The site on this bacterial four-helix bundle protein poses a mixed chemical problem. Exposed aromatic and aliphatic side chains lie among charged groups, spread over helices and loops. A binder must cover the nonpolar surface while leaving the polar groups either a partner or access to water.

Target sequence: MVLRVEDLEIYRMAEELSDIVWDICIKWDYFPKSTTGKQLVRSADSISANLSEGHGRFHFKERINFCYFARGSLEETKVWVAKAKRRNLIPEDHTRLTQLLDELPIKLNAYIKSIRNAYDKNRY

Starting design, a 75-residue minibinder: MRLSKEEFHKLFEKYYELLQKYVEKRDAGEATEKDKEEAREIMGEMINIFLHYADQFGDDDEMADKVVELFKALQ

Co-folded model of the target and the binder:
Amino acid sequence: MVLRVEDLEIYRMAEELSDIVWDICIKWDYFPKSTTGKQLVRSADSISANLSEGHGRFHFKERINFCYFARGSLEETKVWVAKAKRRNLIPEDHTRLTQLLDELPIKLNAYIKSIRNAYDKNRY
Amino acid sequence: MRLSKEEFHKLFEKYYELLQKYVEKRDAGEATEKDKEEAREIMGEMINIFLHYADQFGDDDEMADKVVELFKALQ
């Protein structure tokens, strides 16, 4: 495999988001860690996991579906971050976390559009 | 791995030629099941080259067209 999923910017951003989420959640007391933290880490880790799964697929439809799963996990991560902020578990002013949550959806949608355009051409 | 536009195009053309050779071999009735499996892997790599290029530089229409051409040919 000449090009690895780790070479994609969207993958690197998703991995950084996962690392930030992990570093935040691992410091929490047991109750928030085992509830909010469990959900937040799972959803954040699922973004890159789904991108990786799609990257290895032959069919455009499967590649697209895994990208949609990654987008869904990103939206869930935003929800859990918002909950964690309201619960005073994440500082309101975490700059890099906010930047990633704002920028990654844009880049992921552009990536999906590229696959979608190829898929549409393939059908016609 | 950070490739330049030229390096992406060079790699893409390498795989495009390999798949065209497979199609010729298949059309001649000479392709094995191993050849078919290798061709599918190479096709996956061509799709990845297109998408990695797009991630870094935006879509290249010629790459997209060639990817679709060969993907259809392998069906």

All structures and outcomes here are computed rather than measured, and changes in binding reflect how a model judges each predicted interface. Each candidate carries mutations in the binder and is compared with the working design, the best found up to that point.

## Positions 18 and 59

With glutamine in place of Leu18 and glutamate in place of Asp59, the predicted effect is neutral. Position 18, in the first helix, makes no steady target contact either way. Asp59, in a loop, packs against and hydrogen-bonds to the target's Ser114, whereas the longer glutamate bonds to its Asn117 instead. The binder's Tyr15 also loses touch with target Val2. One polar contact may simply substitute for another, and neither mutation is kept.

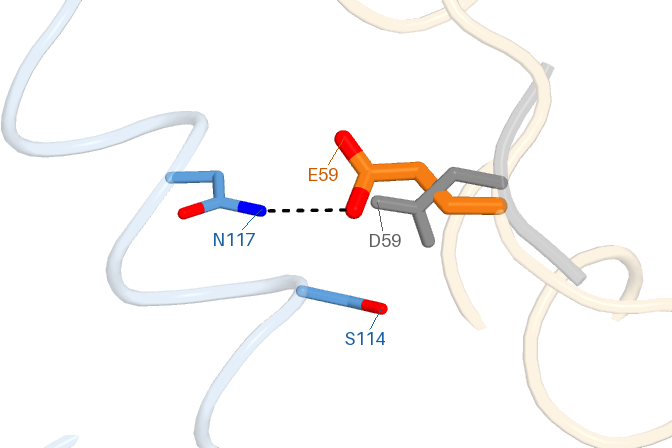
Glutamate in place of Asp59 with target Ser114 and Asn117, showing the old side chain in gray, the new one in orange and target residues in blue. Here and below, any dashes link polar atoms that lie close in one sampled model; the description keeps to bonds found in a majority of the models.

## Position 71

Histidine in place of Phe71 has a strongly negative predicted effect. From the third helix, the phenylalanine rests against the target's Phe58, Phe60 and Asn122. The candidate cannot be placed reliably on the target, so its contacts are unknown, but a smaller, more polar ring plausibly covers this aromatic patch less well. Phe71 stays.

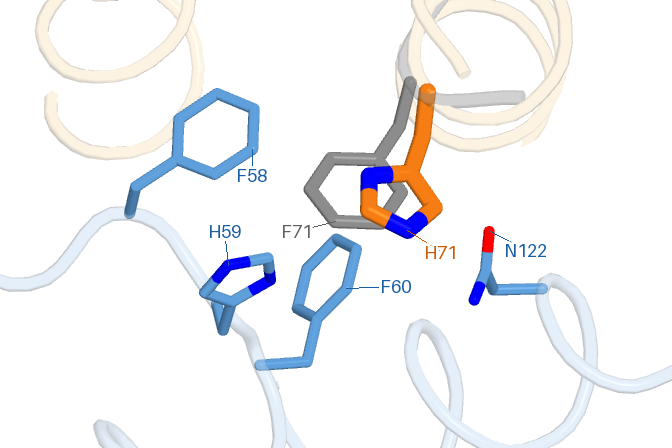
Histidine in place of Phe71, laid onto the earlier pose, with target Phe58, His59, Phe60 and Asn122.

## Position 55

For glutamate in place of Asp55, the predicted effect is positive. Both residues, in the second helix, pack against the target's Leu8 and Glu9 and hydrogen-bond to the Glu9 backbone. Glutamate also reaches the backbone of target Ile10, suggesting that the extra methylene positions the carboxylate better for accepting bonds from backbone NH groups. Although the binder's Tyr15 leaves target Val2 and its Lys72 loses a bond to the backbone of target Lys121, this candidate becomes the working design.

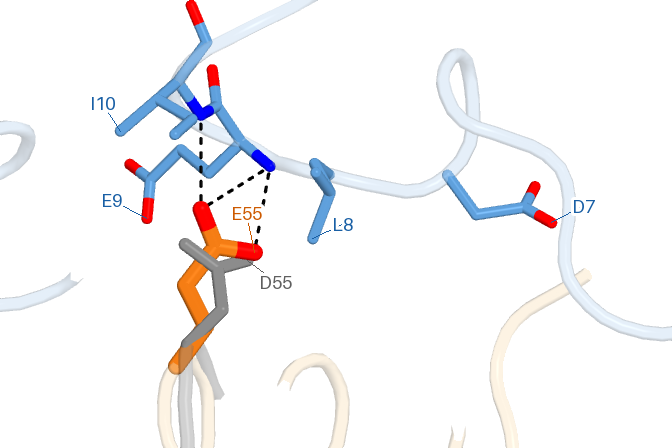
Glutamate in place of Asp55, with target Asp7, Leu8, Glu9 and Ile10.

## Position 71 again

The predicted effect of tyrosine in place of Phe71 is negative and large. Tyrosine retains the ring that meets the target's Phe58 and Phe60 and adds a hydroxyl, which needs room and a polar partner. This particular design may not accommodate it, but no dependable bound arrangement emerges to show why. The mutation is discarded.

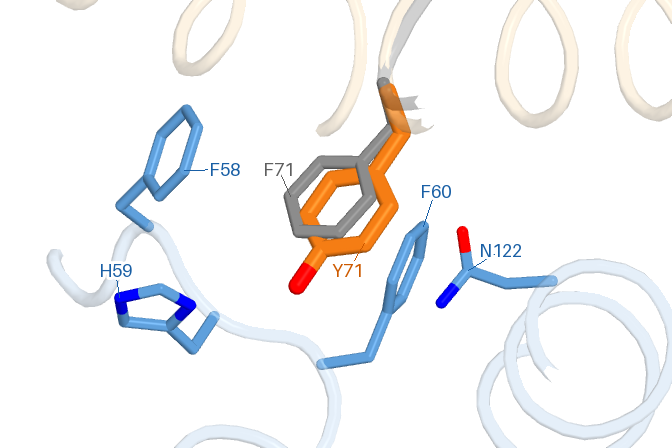
Tyrosine in place of Phe71, laid onto the earlier pose, with target Phe58, His59, Phe60 and Asn122.

## Positions 40 and 44

Glutamate in place of Arg40, together with valine in place of Gly44, has a positive predicted effect. Both lie in the second helix. Position 40 touches the target's Phe58 before and after the charge reversal. Gly44 only grazes target Arg63, while valine packs against target Gly56 and Phe58. In addition, the binder's Asn48 gains hydrogen bonds to the side chain and backbone of target His55, and its Leu74 reaches Phe58.

Filling the space beside glycine with a nonpolar group is an attractive explanation, but the two contributions cannot be separated. Both mutations enter the working design.

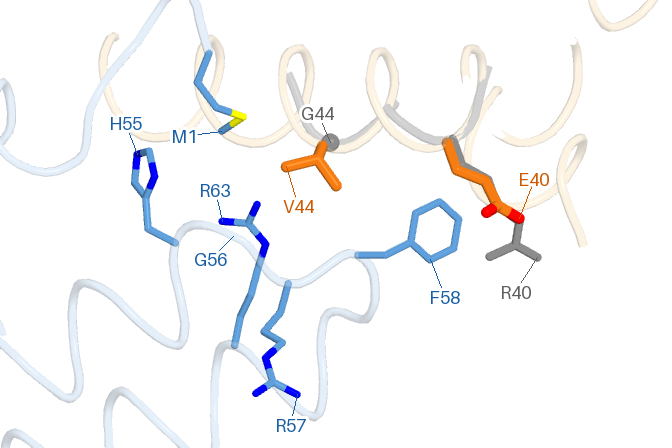
Valine in place of Gly44 and glutamate in place of Arg40, with target residues including His55, Gly56, Phe58 and Arg63.

## Position 64

When methionine is put in place of Ala64, the predicted effect is positive. The alanine, in the third helix, touches the target's Lys121; methionine lies against its Asn117 and Ala118 instead. A long, flexible, nonpolar side chain probably covers a part of this target helix that a methyl group cannot reach. Met64 is carried forward.

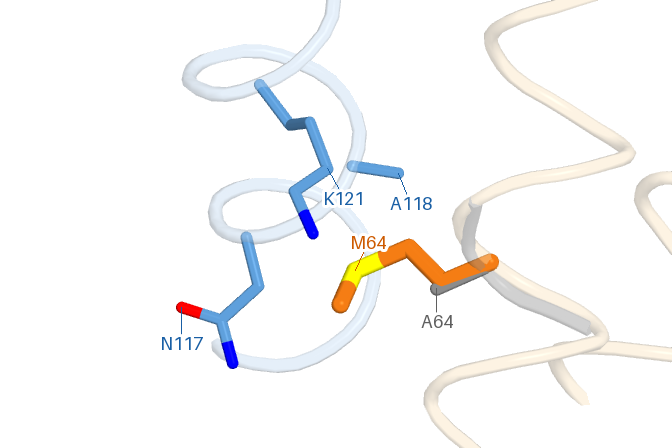
Methionine in place of Ala64, with target Asn117, Ala118 and Lys121.

## Position 71 in the updated design

Tyrosine in place of Phe71, now alongside Glu40, Val44 and Met64, has a neutral predicted effect. Phenylalanine here contacts the target's Phe58, His59, Phe60 and Asn122. Tyrosine preserves these contacts and adds a hydrogen bond to His59, without evident benefit. The same mutation was very costly earlier, so its tolerance depends on the surrounding design, perhaps because the intervening mutations steady the interface. The working design retains Phe71.

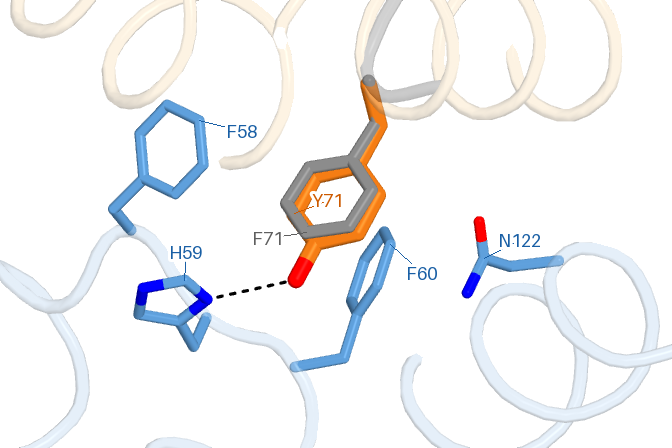
Tyrosine in place of Phe71, with target Phe58, His59, Phe60 and Asn122.

## Position 40

Aspartate in place of Glu40 leaves predicted binding about the same. The shorter side chain keeps both the negative charge and the contact with the target's Phe58, so exact length appears to matter little here. Glu40 remains.

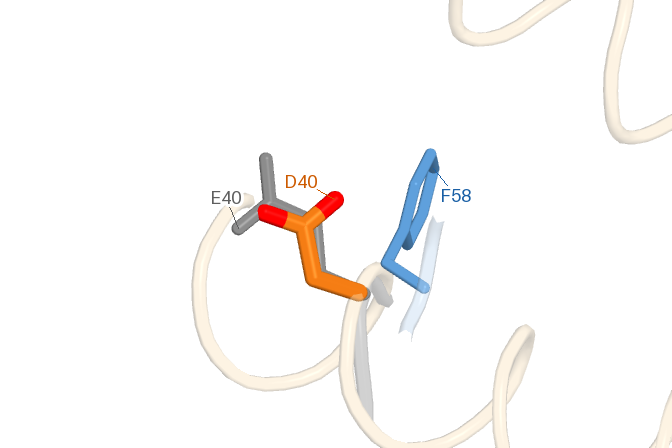
Aspartate in place of Glu40, with target Phe58.

## Positions 40 and 64

Combining alanine in place of Glu40 with leucine in place of Met64 gives a sharply negative predicted effect. The model finds no convincing way to dock this candidate. Alanine may be too short to maintain contact with the target's Phe58, or branched leucine may fit less well than methionine against its Asn117 and Ala118. Either or both could be responsible, and neither is adopted.

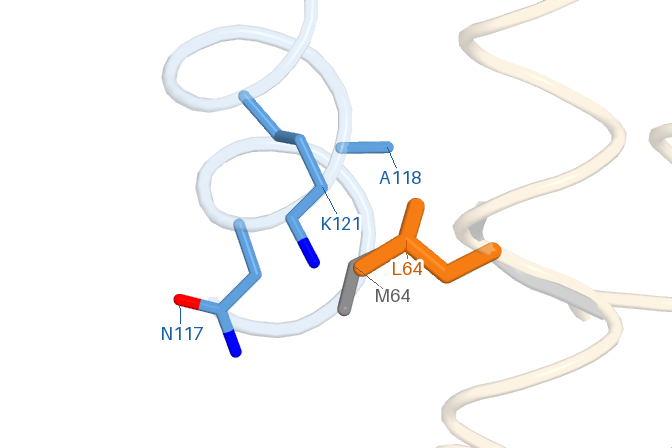
Leucine in place of Met64, laid onto the earlier pose, with target Asn117, Ala118 and Lys121.

## Positions 45 and 55

With aspartate in place of Glu45 and lysine in place of Glu55, the predicted effect is strongly negative, and the binder's placement becomes uncertain. Glu45, in the second helix, packs against the target's Met1 and bonds to its Val2 backbone, contacts that a shorter residue might miss. Glu55 sits near the like-charged target Glu9, which could make lysine seem a natural choice. Lysine, however, cannot accept hydrogen bonds from the backbone of target Glu9 and Ile10. That is a plausible cause, though the paired mutation prevents a firm assignment. Both are dropped.

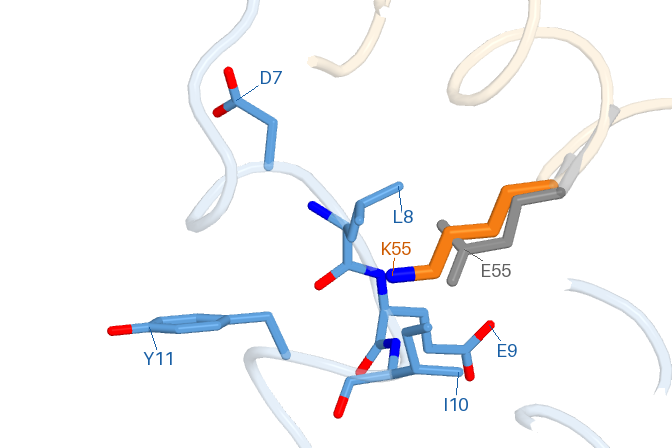
Lysine in place of Glu55, laid onto the earlier pose, with target Asp7, Leu8, Glu9, Ile10 and Tyr11.

## Position 45

The predicted effect is neutral for asparagine in place of Glu45. The packing against target Met1 and the bond to the Val2 backbone give way to a marginal contact with Val2. Meanwhile, the binder's Leu3 and Tyr15 engage target Met1, through packing and a backbone hydrogen bond respectively, which may compensate. Glu45 thus seems replaceable, although it stays in the working design.

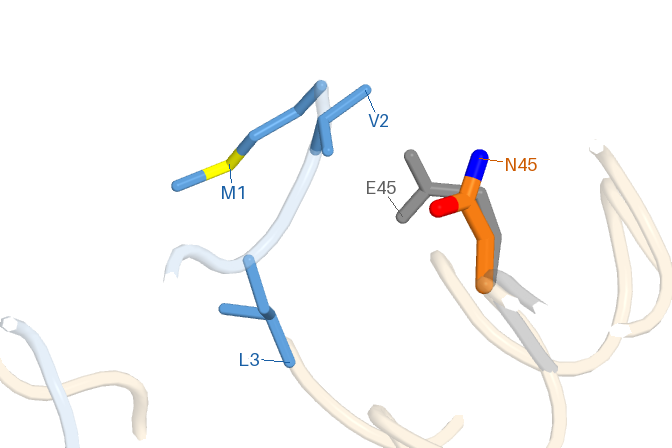
Asparagine in place of Glu45, with target Met1, Val2 and Leu3.

## Position 47

Methionine in place of Ile47 makes no appreciable difference to predicted binding. From the second helix, isoleucine packs against the target's Phe60 and Arg63; methionine does likewise and also reaches its Phe58. Either aliphatic side chain appears to cover this surface adequately, and Ile47 is retained.

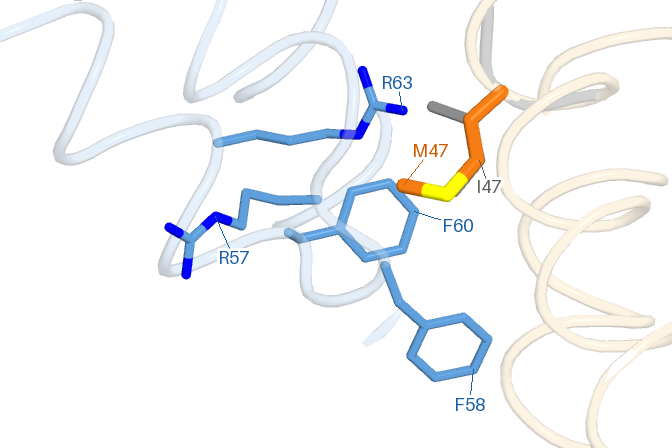
Methionine in place of Ile47, with target Arg57, Phe58, Phe60 and Arg63.

## Position 2

Isoleucine in place of Arg2 has a neutral predicted effect. The arginine, in the binder's N-terminal loop, lies near the like-charged target Arg12. Isoleucine removes this possible repulsion but forms no lasting contact, and the binder's Phe71 loses touch with target His59. Water probably screens charges at this edge of the interface, leaving little to gain. The working design is unchanged.

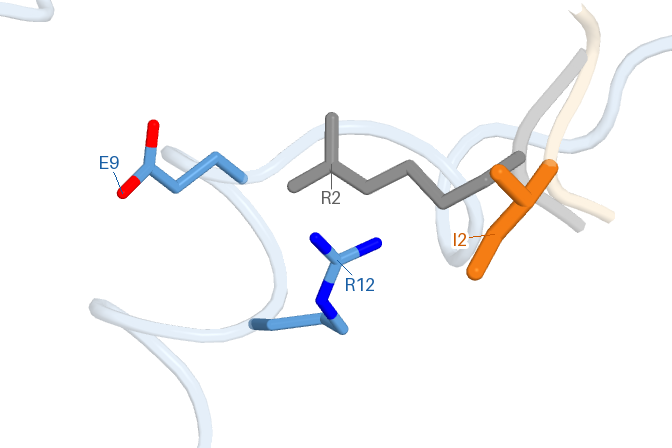
Isoleucine in place of Arg2, with target Glu9 and Arg12.

## Position 72

For glutamate in place of Lys72, the predicted effect is severely negative, with no trustworthy model of the complex. In the working design, this third-helix lysine only packs against the target's Asn122, which hardly explains so large a loss. An acid may be poorly suited to the nearby backbone carbonyls and C-terminus of the target. Lys72 is kept.

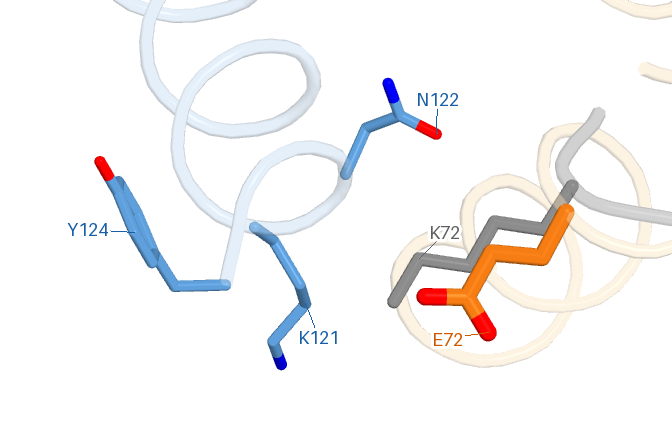
Glutamate in place of Lys72, laid onto the earlier pose, with target Lys121, Asn122 and Tyr124.

## Position 52

Glutamate in place of His52 produces a large negative predicted effect. The histidine, in the second helix, packs against the target's Leu3, Asp7 and Leu8 and hydrogen-bonds to its His55. Glutamate still touches Asp7 and Leu8, but loses the Leu3 contact and the hydrogen bond, and brings a negative charge close to Asp7. Poorer packing and repulsion probably act together, and the candidate is set aside.

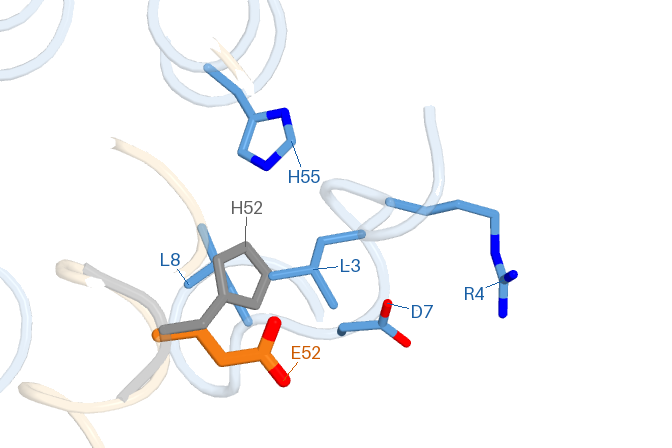
Glutamate in place of His52, with target Leu3, Arg4, Asp7, Leu8 and His55.

## Positions 43 and 67

The predicted effect of valine in place of Met43, with tyrosine in place of Val67, is strongly negative. Position 43, in the second helix, still touches the target's Phe58, and position 67, in the third, still touches its Phe60. The differences lie elsewhere: the binder's Asn48 loses its bond to the side chain of target His55, Val68 leaves target Ala118, and Phe71 leaves target His59, while Lys72 gains contact with target Tyr124. Shrinking one side chain and enlarging the other may shift the helices out of fit, although neither mutation can be singled out. Neither is kept.

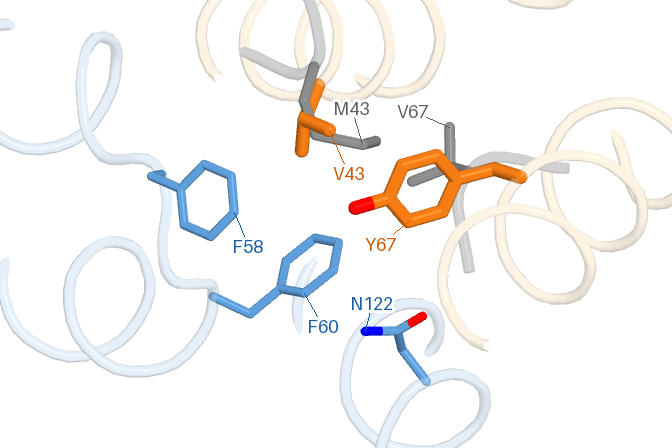
Tyrosine in place of Val67 and valine in place of Met43, with target Phe58, Phe60 and Asn122.

## Position 47 again

With tryptophan in place of Ile47, the predicted effect is negative. The indole preserves contact with the target's Phe60 and Arg63, reaches its Ala118 and hydrogen-bonds to its Phe58 backbone. The binder's Lys72 also gains a bond to the backbone of target Asn122, but Val67 loses contact with target Phe60. Since methionine is tolerated here, the rigid bulk of tryptophan may crowd its neighbors enough to outweigh the new contacts. Ile47 stays.

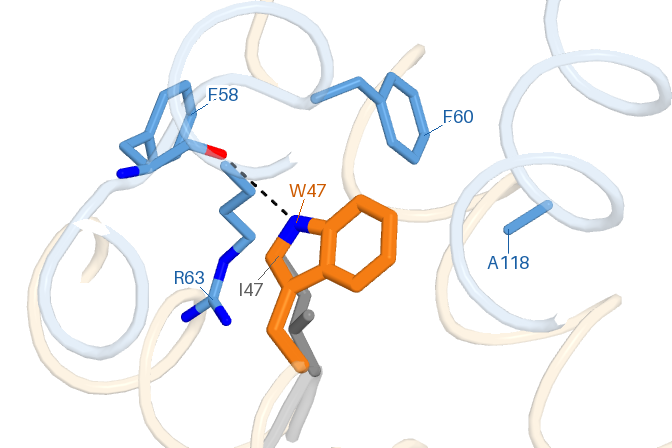
Tryptophan in place of Ile47, with target Phe58, Phe60, Arg63 and Ala118.

## The resulting design and the demands of the site

The best design carries Glu40, Val44, Glu55 and Met64. Its interface is modelled with confidence, and its predicted binding is far better than that of the starting design.

Final sequence: MRLSKEEFHKLFEKYYELLQKYVEKRDAGEATEKDKEEAEEIMVEMINIFLHYAEQFGDDDEMMDKVVELFKALQ

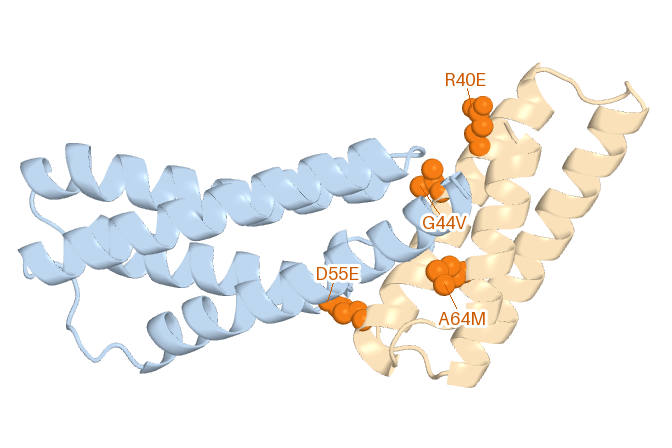
The final complex, with the target in pale blue, the binder in pale orange and the side chains that differ from the start as orange spheres.

The predictions favor close nonpolar coverage of the target's Phe58 and Phe60, supplied by the binder's Met43, Val44, Val67 and Phe71, with isoleucine or methionine at 47. Tyrosine at 71 is tolerated only in the later design. Along the target's C-terminal helix, methionine is preferred to alanine at binder position 64, and Leu51 and Val68 add packing, though these two were never varied.

On the polar side, the predictions favor glutamate at binder position 55 to meet the target backbone, histidine at 52 beside target Asp7 and His55, and lysine at 72. Positions 2 and 45 allow some latitude, and either acid serves at 40. The changes to avoid are acids at 52 or 72, histidine at 71 and tryptophan at 47, along with the pairs Ala40 with Leu64, Asp45 with Lys55, and Val43 with Tyr67. An added contact appears to help only when the side chain making it also fits among its neighbors.